The target was molybdopterin-guanine dinucleotide biosynthesis protein B from Archaea.

Target sequence: MIISIVGHGRKSGKTTTVEAIVRELTTRGYNVGCIKKIHKKDFSIDKKGKDSYRHAKAGAKLVATASPNEIAIIKKIATKNPVDEAINFMNLDNLDFILIEGRYDQSDIKILAARSYEDAKEIIDKESFIFISSLTPENFPSNLKVFNPLRDVKKMIDIILSRNFQF

Starting nanobody, numbered sequentially along the chain: EVQLVESGGGLVQTGDSLRLSCAASGSKFSFDTMAWFRQAPGKQRELVARVRSSGSIFYADFAKVRFTISRDTAKQTVYLQMSSLRPEDTAVYYCAVAKSFDEYWGQGTQVTVSS

Predicted structure:
Amino acid sequence: MIISIVGHGRKSGKTTTVEAIVRELTTRGYNVGCIKKIHKKDFSIDKKGKDSYRHAKAGAKLVATASPNEIAIIKKIATKNPVDEAINFMNLDNLDFILIEGRYDQSDIKILAARSYEDAKEIIDKESFIFISSLTPENFPSNLKVFNPLRDVKKMIDIILSRNFQF
Amino acid sequence: EVQLVESGGGLVQTGDSLRLSCAASGSKFSFDTMAWFRQAPGKQRELVARVRSSGSIFYADFAKVRFTISRDTAKQTVYLQMSSLRPEDTAVYYCAVAKSFDEYWGQGTQVTVSS
């Protein structure tokens, strides 16, 4: 199952929402992967001066580091669909869930992270979401499905696991 | 009140084509997501295809070669073109649409593919 956490407005609580969901799913015994969308064009997670960075700069398309406890894989890409490529890599690990911090309209489920109804009312009217995640649920009309990820994560997961929608 | 009306189901032979239609009424807003699901006897309901208002389309693996989803936003209608039908495609096909936090389901239309 692929879940997109769409942030609307600055400090929408996207990361807090992803962390809460990952923690609860992992506690329940699920295998969870995460993708964070990065819009910055010159972003690199690899550090200058490391051997892996030098391998990539020399022209290696795919560079891996392997230690007793972890592997890291860095792939140089020139695609318009980096999230799709990341999902393809993650499909090798028998994951139950992939959470995407950011918009991915091909996801099975979309969650809206927002601070207030005023920030998000236009997107609420135009798009479908399973519910809203907000650190300030009091800033929304009481008739909307709004949950605080720090308090209500178990209920949020129960709704996700019901899977009566796969939109 | 939103109402969904499916049509185009029926009994066909292996290799035939069918076009399912689903018209939504009772809302002036366009839906974000329109989708087709199916349920064979004794099986769980499964997604066939969905299309979002962004134009993003998803197909289940069994559908992505043989089936095509499309929508007409002006008519609030979603279509499923099914080609090269097989007996395993025999199921009740459901239309579903979503807006905001609400989803709406059709009553279903039977598709039966004989050998």

All structures, and every gain, loss or retention of binding, were computed rather than measured.

## Position 54: glycine

The starting design served as the template, and mutating S to G at position 54 in CDR2 was predicted to diminish binding. The serine had hydrogen-bonded to target D105. Glycine has no hydroxyl and makes a loop more flexible, either of which may have contributed. The variant could not be placed reliably on the target and was discarded.

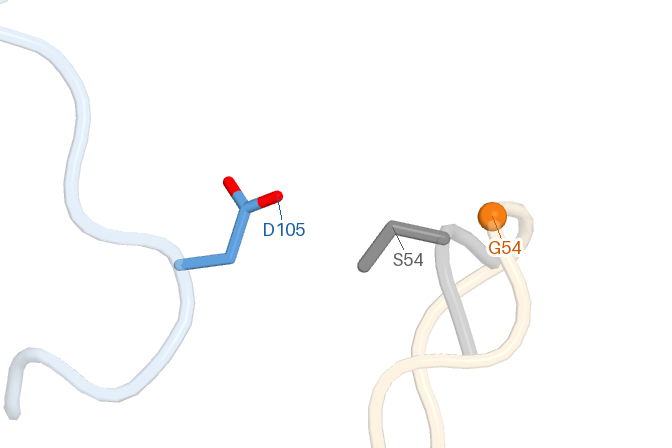
S to G at position 54 beside target D105, with the old side chain in gray, the new one in orange and target residues in blue. Here and below, any dashes link polar atoms that lie close in one sampled model; the discussion ignores those that don't recur across predictions.

## Position 56: tyrosine

With S to Y at position 56, also in CDR2, computed binding went down. The serine had only grazed target D105 and Q106, and the variant had no dependable binding geometry. A large ring may have been hard to accommodate beside this polar loop. The template kept S56.

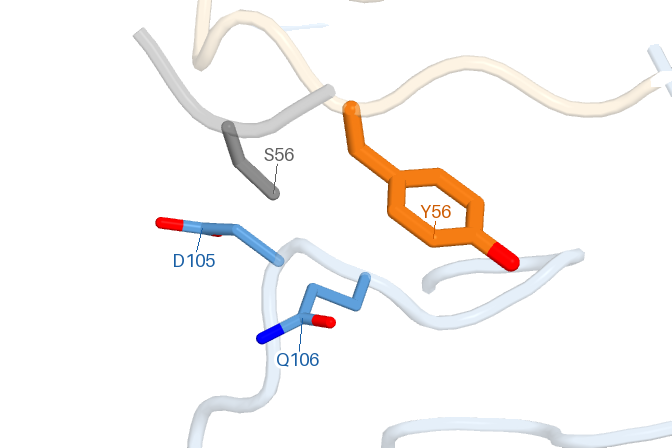
S to Y at position 56, with target D105 and Q106.

## Position 100: tryptophan

The variant carrying S to W at position 100 in CDR3 underperformed in silico and was dropped. S100 had hydrogen-bonded to the backbone of target I124, while its own backbone paired with those of target E127 and F129. Such pairing requires a close approach, which the bulky indole may have hindered, although the modelled complex was too uncertain to show this.

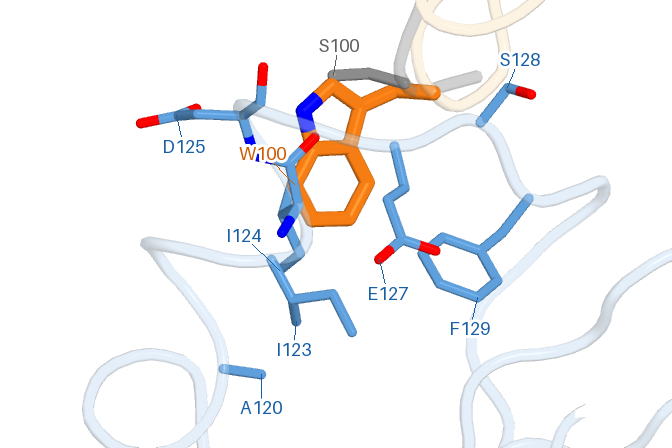
S to W at position 100, overlaid on the template's pose, with target I124, E127, S128 and F129.

## Position 99: leucine

Predicted affinity rose sharply with K to L at position 99 in CDR3. The lysine had made only glancing contact with target D125, E127 and S128, forming no salt bridge despite the nearby acids. Leucine packed against target K126 and E127, and binder F29 gained contact with target D125.

Charged residues also have nonpolar carbons, and leucine probably covered these better than the flexible lysine had. Removing a positive charge near target K126 may also have helped. This variant became the template.

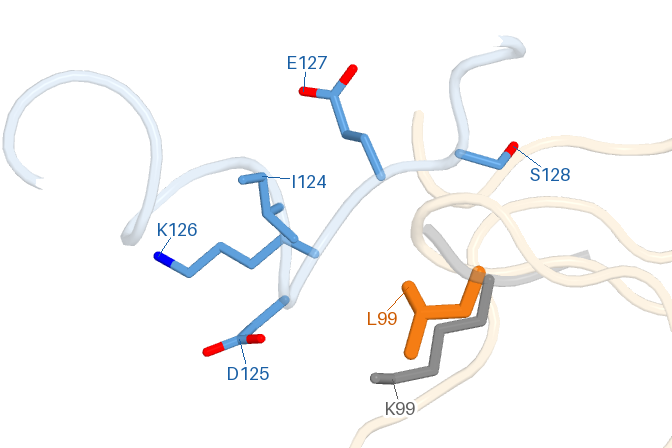
K to L at position 99, with target D125, K126, E127 and S128.

## Position 100: asparagine

On the L99 template, S to N at position 100 was predicted to diminish binding. Asparagine reproduced the serine's hydrogen bond to the backbone of target I124 and its backbone pairing with E127 and F129. Elsewhere, binder R52 gained packing against target K110. These contacts did not account for the decline, and S100 was retained.

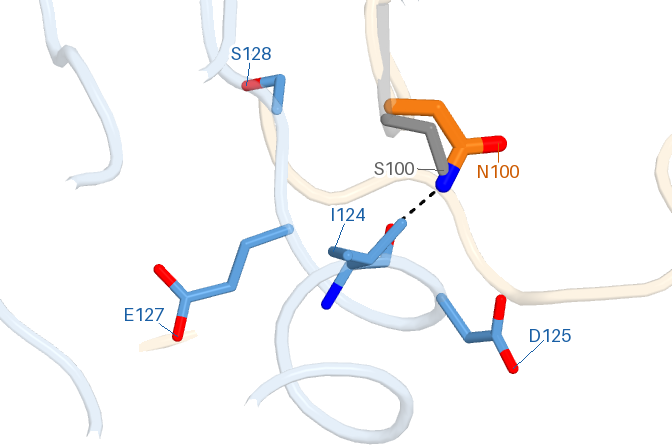
S to N at position 100, with target I124, D125, E127 and S128.

## Position 104: tryptophan

Computed binding was essentially unchanged by Y to W at position 104, at the end of CDR3. Neither aromatic residue made lasting contact with the target, so the larger ring apparently had nothing to engage. The template remained as it was.

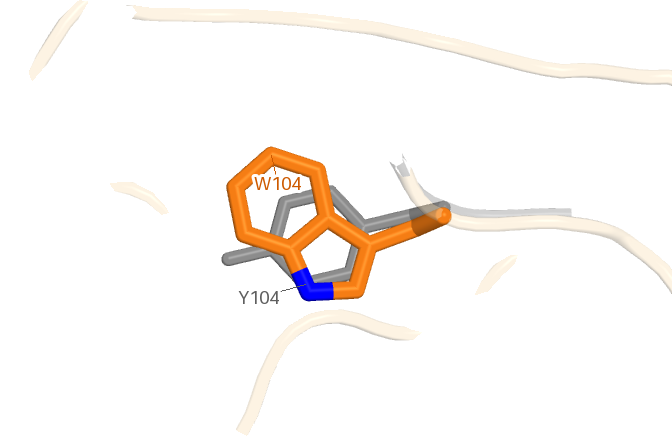
Y to W at position 104, with no target residue near enough to be drawn.

## Position 101: valine

Mutating F to V at position 101 in CDR3 was predicted to boost binding greatly. Phenylalanine had packed against target I124, F129, F131 and I132. Valine kept F131 and I132, exchanged the others for L144 and K145, and formed a hydrogen bond from its own backbone to K145. The compact, branched side chain may have let the loop settle closer to this hydrophobic patch.

Contacts in CDR2 shifted as well. Binder S56 gained a hydrogen bond to the backbone of target D105, whereas binder R50 lost its bond to the backbone of target Q106. Binder R52 no longer packed on D105, and binder S54 no longer hydrogen-bonded to it. The predicted gain therefore came despite several lost contacts. The variant, carrying L99 and V101, became the template.

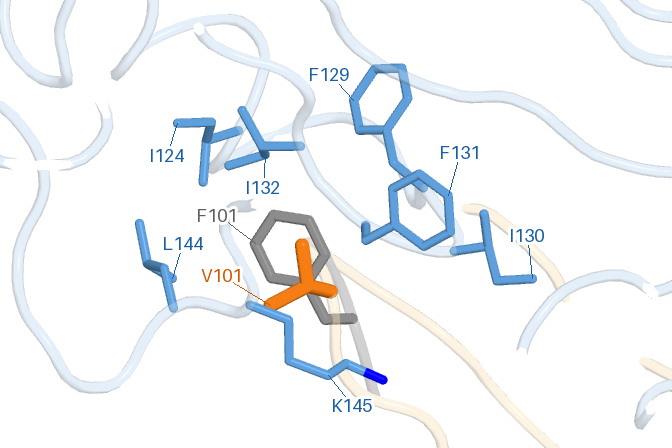
F to V at position 101, with target I124, F129, F131, I132, L144 and K145.

## Position 100: glycine

Computed binding went down steeply with S to G at position 100. In this template, the serine packed against target I124 and still paired with the backbones of E127 and F129. Glycine could in principle pair the same way, but it offers no side chain for packing and may have loosened the loop. No trustworthy complex emerged. Serine stayed, having now outperformed both larger and smaller residues in silico.

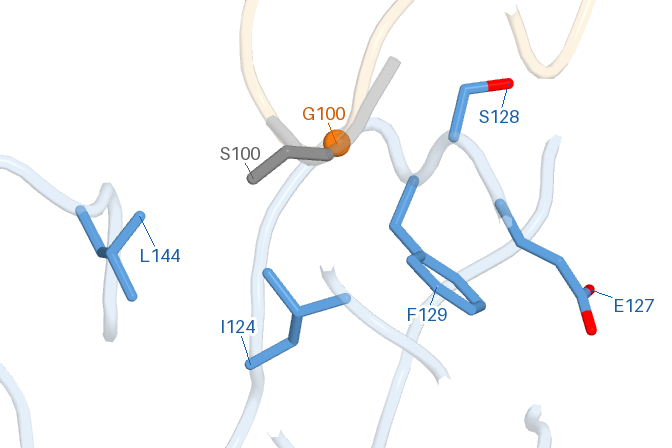
S to G at position 100, overlaid on the template's pose, with target I124, E127, S128 and F129.

## Position 101: tyrosine

The variant with V to Y at position 101 underperformed badly in silico and was rejected. Valine had lain against target F131, I132, L144 and K145, with its backbone bonded to K145, while the tyrosine variant's placement was uncertain. Together with the phenylalanine comparison, this suggested that the patch suited a small aliphatic group better than an aromatic ring. Burying a hydroxyl may have been a further cost.

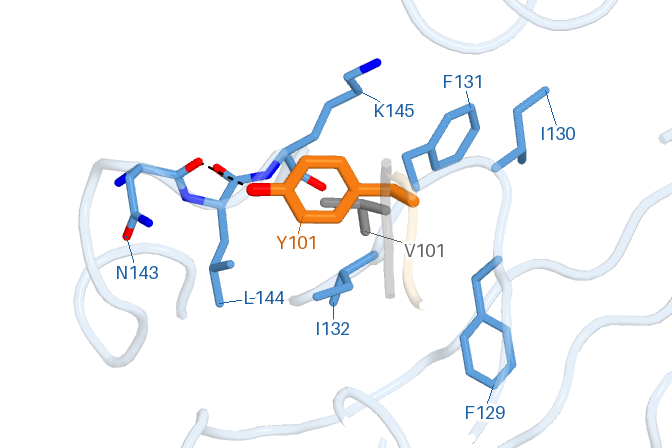
V to Y at position 101, with target F131, I132, L144 and K145.

## Position 32: serine

Predicted affinity fell heavily with D to S at position 32 in CDR1. The aspartate had formed a salt bridge with target K110, hydrogen-bonded to the side chain and backbone of S128, and packed against E127 and S128. Its charge also lay near that of E127, but any relief of this repulsion was apparently outweighed, since serine is too short and uncharged to replace the salt bridge. The variant lacked a well-defined binding mode, and D32 was kept.

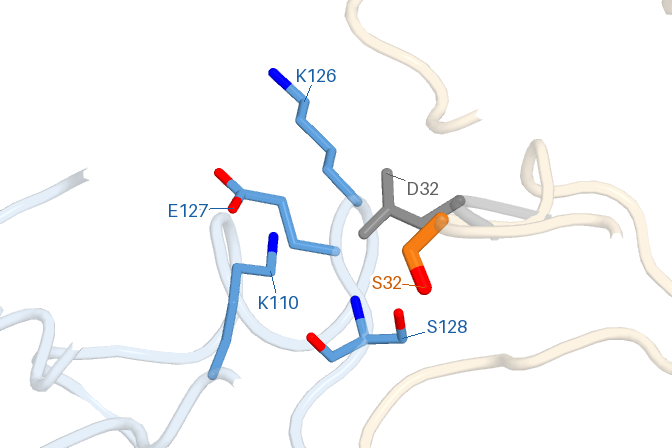
D to S at position 32, overlaid on the template's pose, with target K110, E127 and S128.

## Position 29: tyrosine

Changing F to Y at position 29 in CDR1 was predicted to diminish binding severely. The phenylalanine had rested against target D125, at the end of a helix. Tyrosine adds only a hydroxyl, which might have disturbed the ring's fit against the target or within its own loop. The modelled complex was too unreliable to settle this, and the mutation was not adopted.

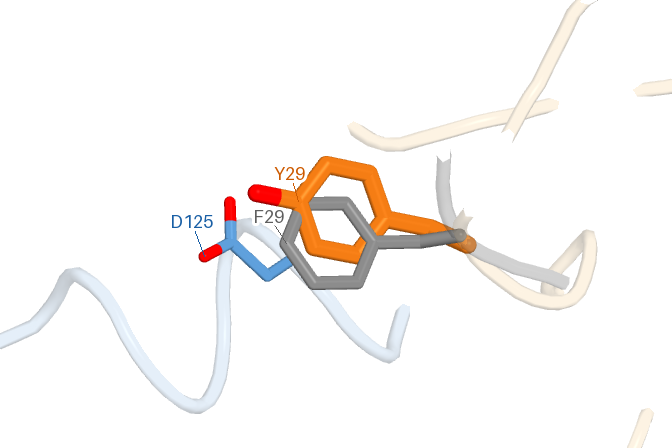
F to Y at position 29, overlaid on the template's pose, with target D125.

## Position 58: asparagine

With F to N at position 58 in CDR2, computed binding went down substantially. The phenylalanine had merely brushed target Q166, so direct contact did little to explain the result. The ring may instead have supported neighboring binder residues. The variant found no convincing position on the target and was set aside.

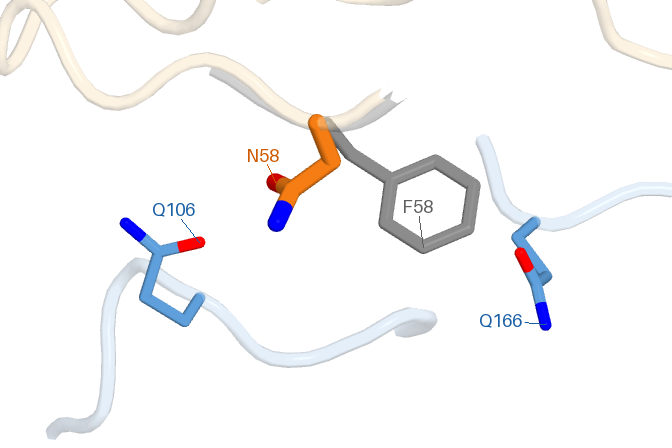
F to N at position 58, overlaid on the template's pose, with target Q106 and Q166.

## Position 52: glycine

A large fall in predicted affinity followed R to G at position 52 in CDR2. The arginine had hydrogen-bonded to the backbones of target D105 and S107, despite lying near the positive charge of K110. Glycine cannot reach across to that loop, and losing those bonds probably cost more than removing the repulsion saved. The variant's orientation was unresolved, and the template kept R52.

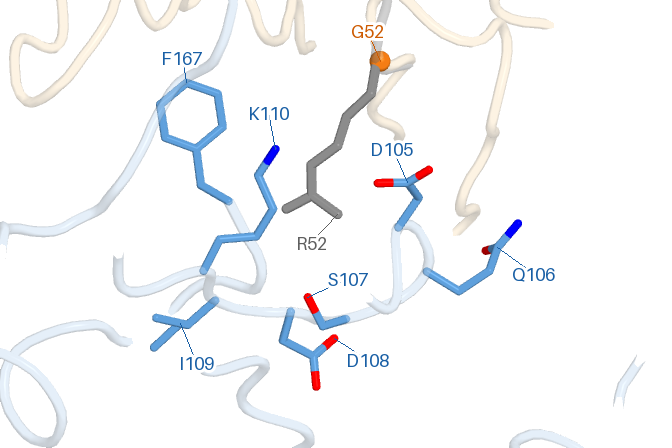
R to G at position 52, overlaid on the template's pose, with target D105, S107 and K110.

## Position 29: serine

The variant with F to S at position 29 underperformed by a wide margin in silico. Where phenylalanine had packed against target D125, serine scarcely reached it. Both tyrosine and serine introduced a hydroxyl and fared poorly, suggesting a preference for a sizeable, wholly nonpolar side chain even beside an acidic residue. F29 was retained.

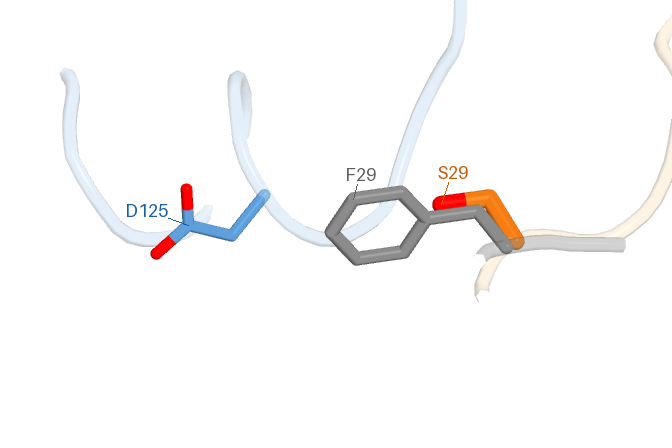
F to S at position 29, with the template overlaid on the variant's pose and target D125 drawn.

## Position 53: arginine

Mutating S to R at position 53 in CDR2 was predicted to diminish binding markedly. The serine had been in only marginal contact with target K126. A long, positive side chain could have crowded or repelled that lysine, although no reliable complex was available to confirm it. The mutation was not carried forward.

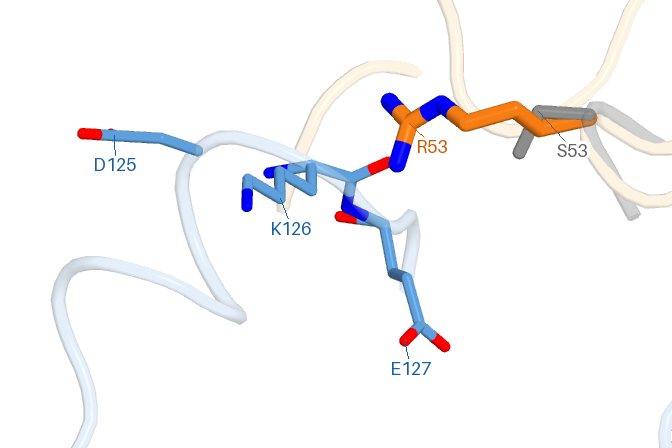
S to R at position 53, overlaid on the template's pose, with target D125, K126 and E127.

## Position 50: histidine

Predicted affinity fell steeply with R to H at position 50 in CDR2. The arginine had hydrogen-bonded to the backbones of target S107 and Q166 and packed against F167, linking a loop to the end of the target chain. Histidine is shorter and mostly neutral, and probably could not span both. The variant docked ambiguously, and R50 stayed.

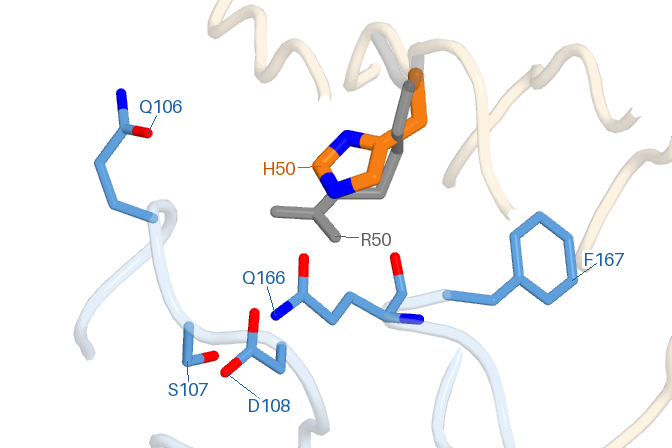
R to H at position 50, overlaid on the template's pose, with target S107, Q166 and F167.

## Best design and target preferences

The best design carried K to L at position 99 and F to V at position 101. It far outperformed the starting nanobody in silico, and its interface was modelled with confidence.

Final sequence: EVQLVESGGGLVQTGDSLRLSCAASGSKFSFDTMAWFRQAPGKQRELVARVRSSGSIFYADFAKVRFTISRDTAKQTVYLQMSSLRPEDTAVYYCAVALSVDEYWGQGTQVTVSS

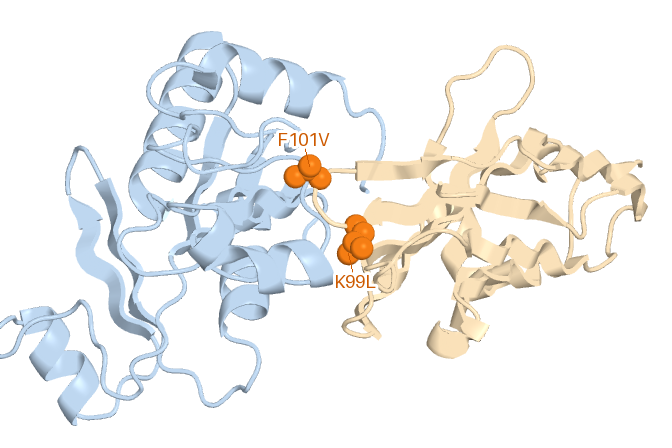
The final complex, with the target in pale blue, the binder in pale orange and the side chains of L99 and V101 as orange spheres.

In CDR3, the predictions favored leucine at position 99 against target K126 and E127, serine at 100 for close backbone pairing with E127 and F129, and compact valine at 101 on the patch around F131, I132 and L144. In CDR1, they favored phenylalanine at 29 against target D125 and aspartate at 32 to engage K110 and S128. In CDR2, they favored long hydrogen-bond donors, R50 and R52, reaching the target backbone at D105, S107 and Q166.

Target F167 was surrounded by binder T33, A35, F37, R50, A96, A98 and E103, and E103 also formed a salt bridge with target R163. Of these binder residues only R50 was varied, so the case for preserving the others rested on the model alone.

The predictions argued against aromatic rings at binder positions 56, 100 and 101, glycine at 52, 54 and 100, hydroxyl-bearing residues at 29, and arginine at 53. They also disfavored asparagine at 58 and 100, and shortening the arginines or removing the charge at 32. Overall, they favored modest nonpolar side chains flanking S100, with the charged and hydrogen-bonding anchors left intact.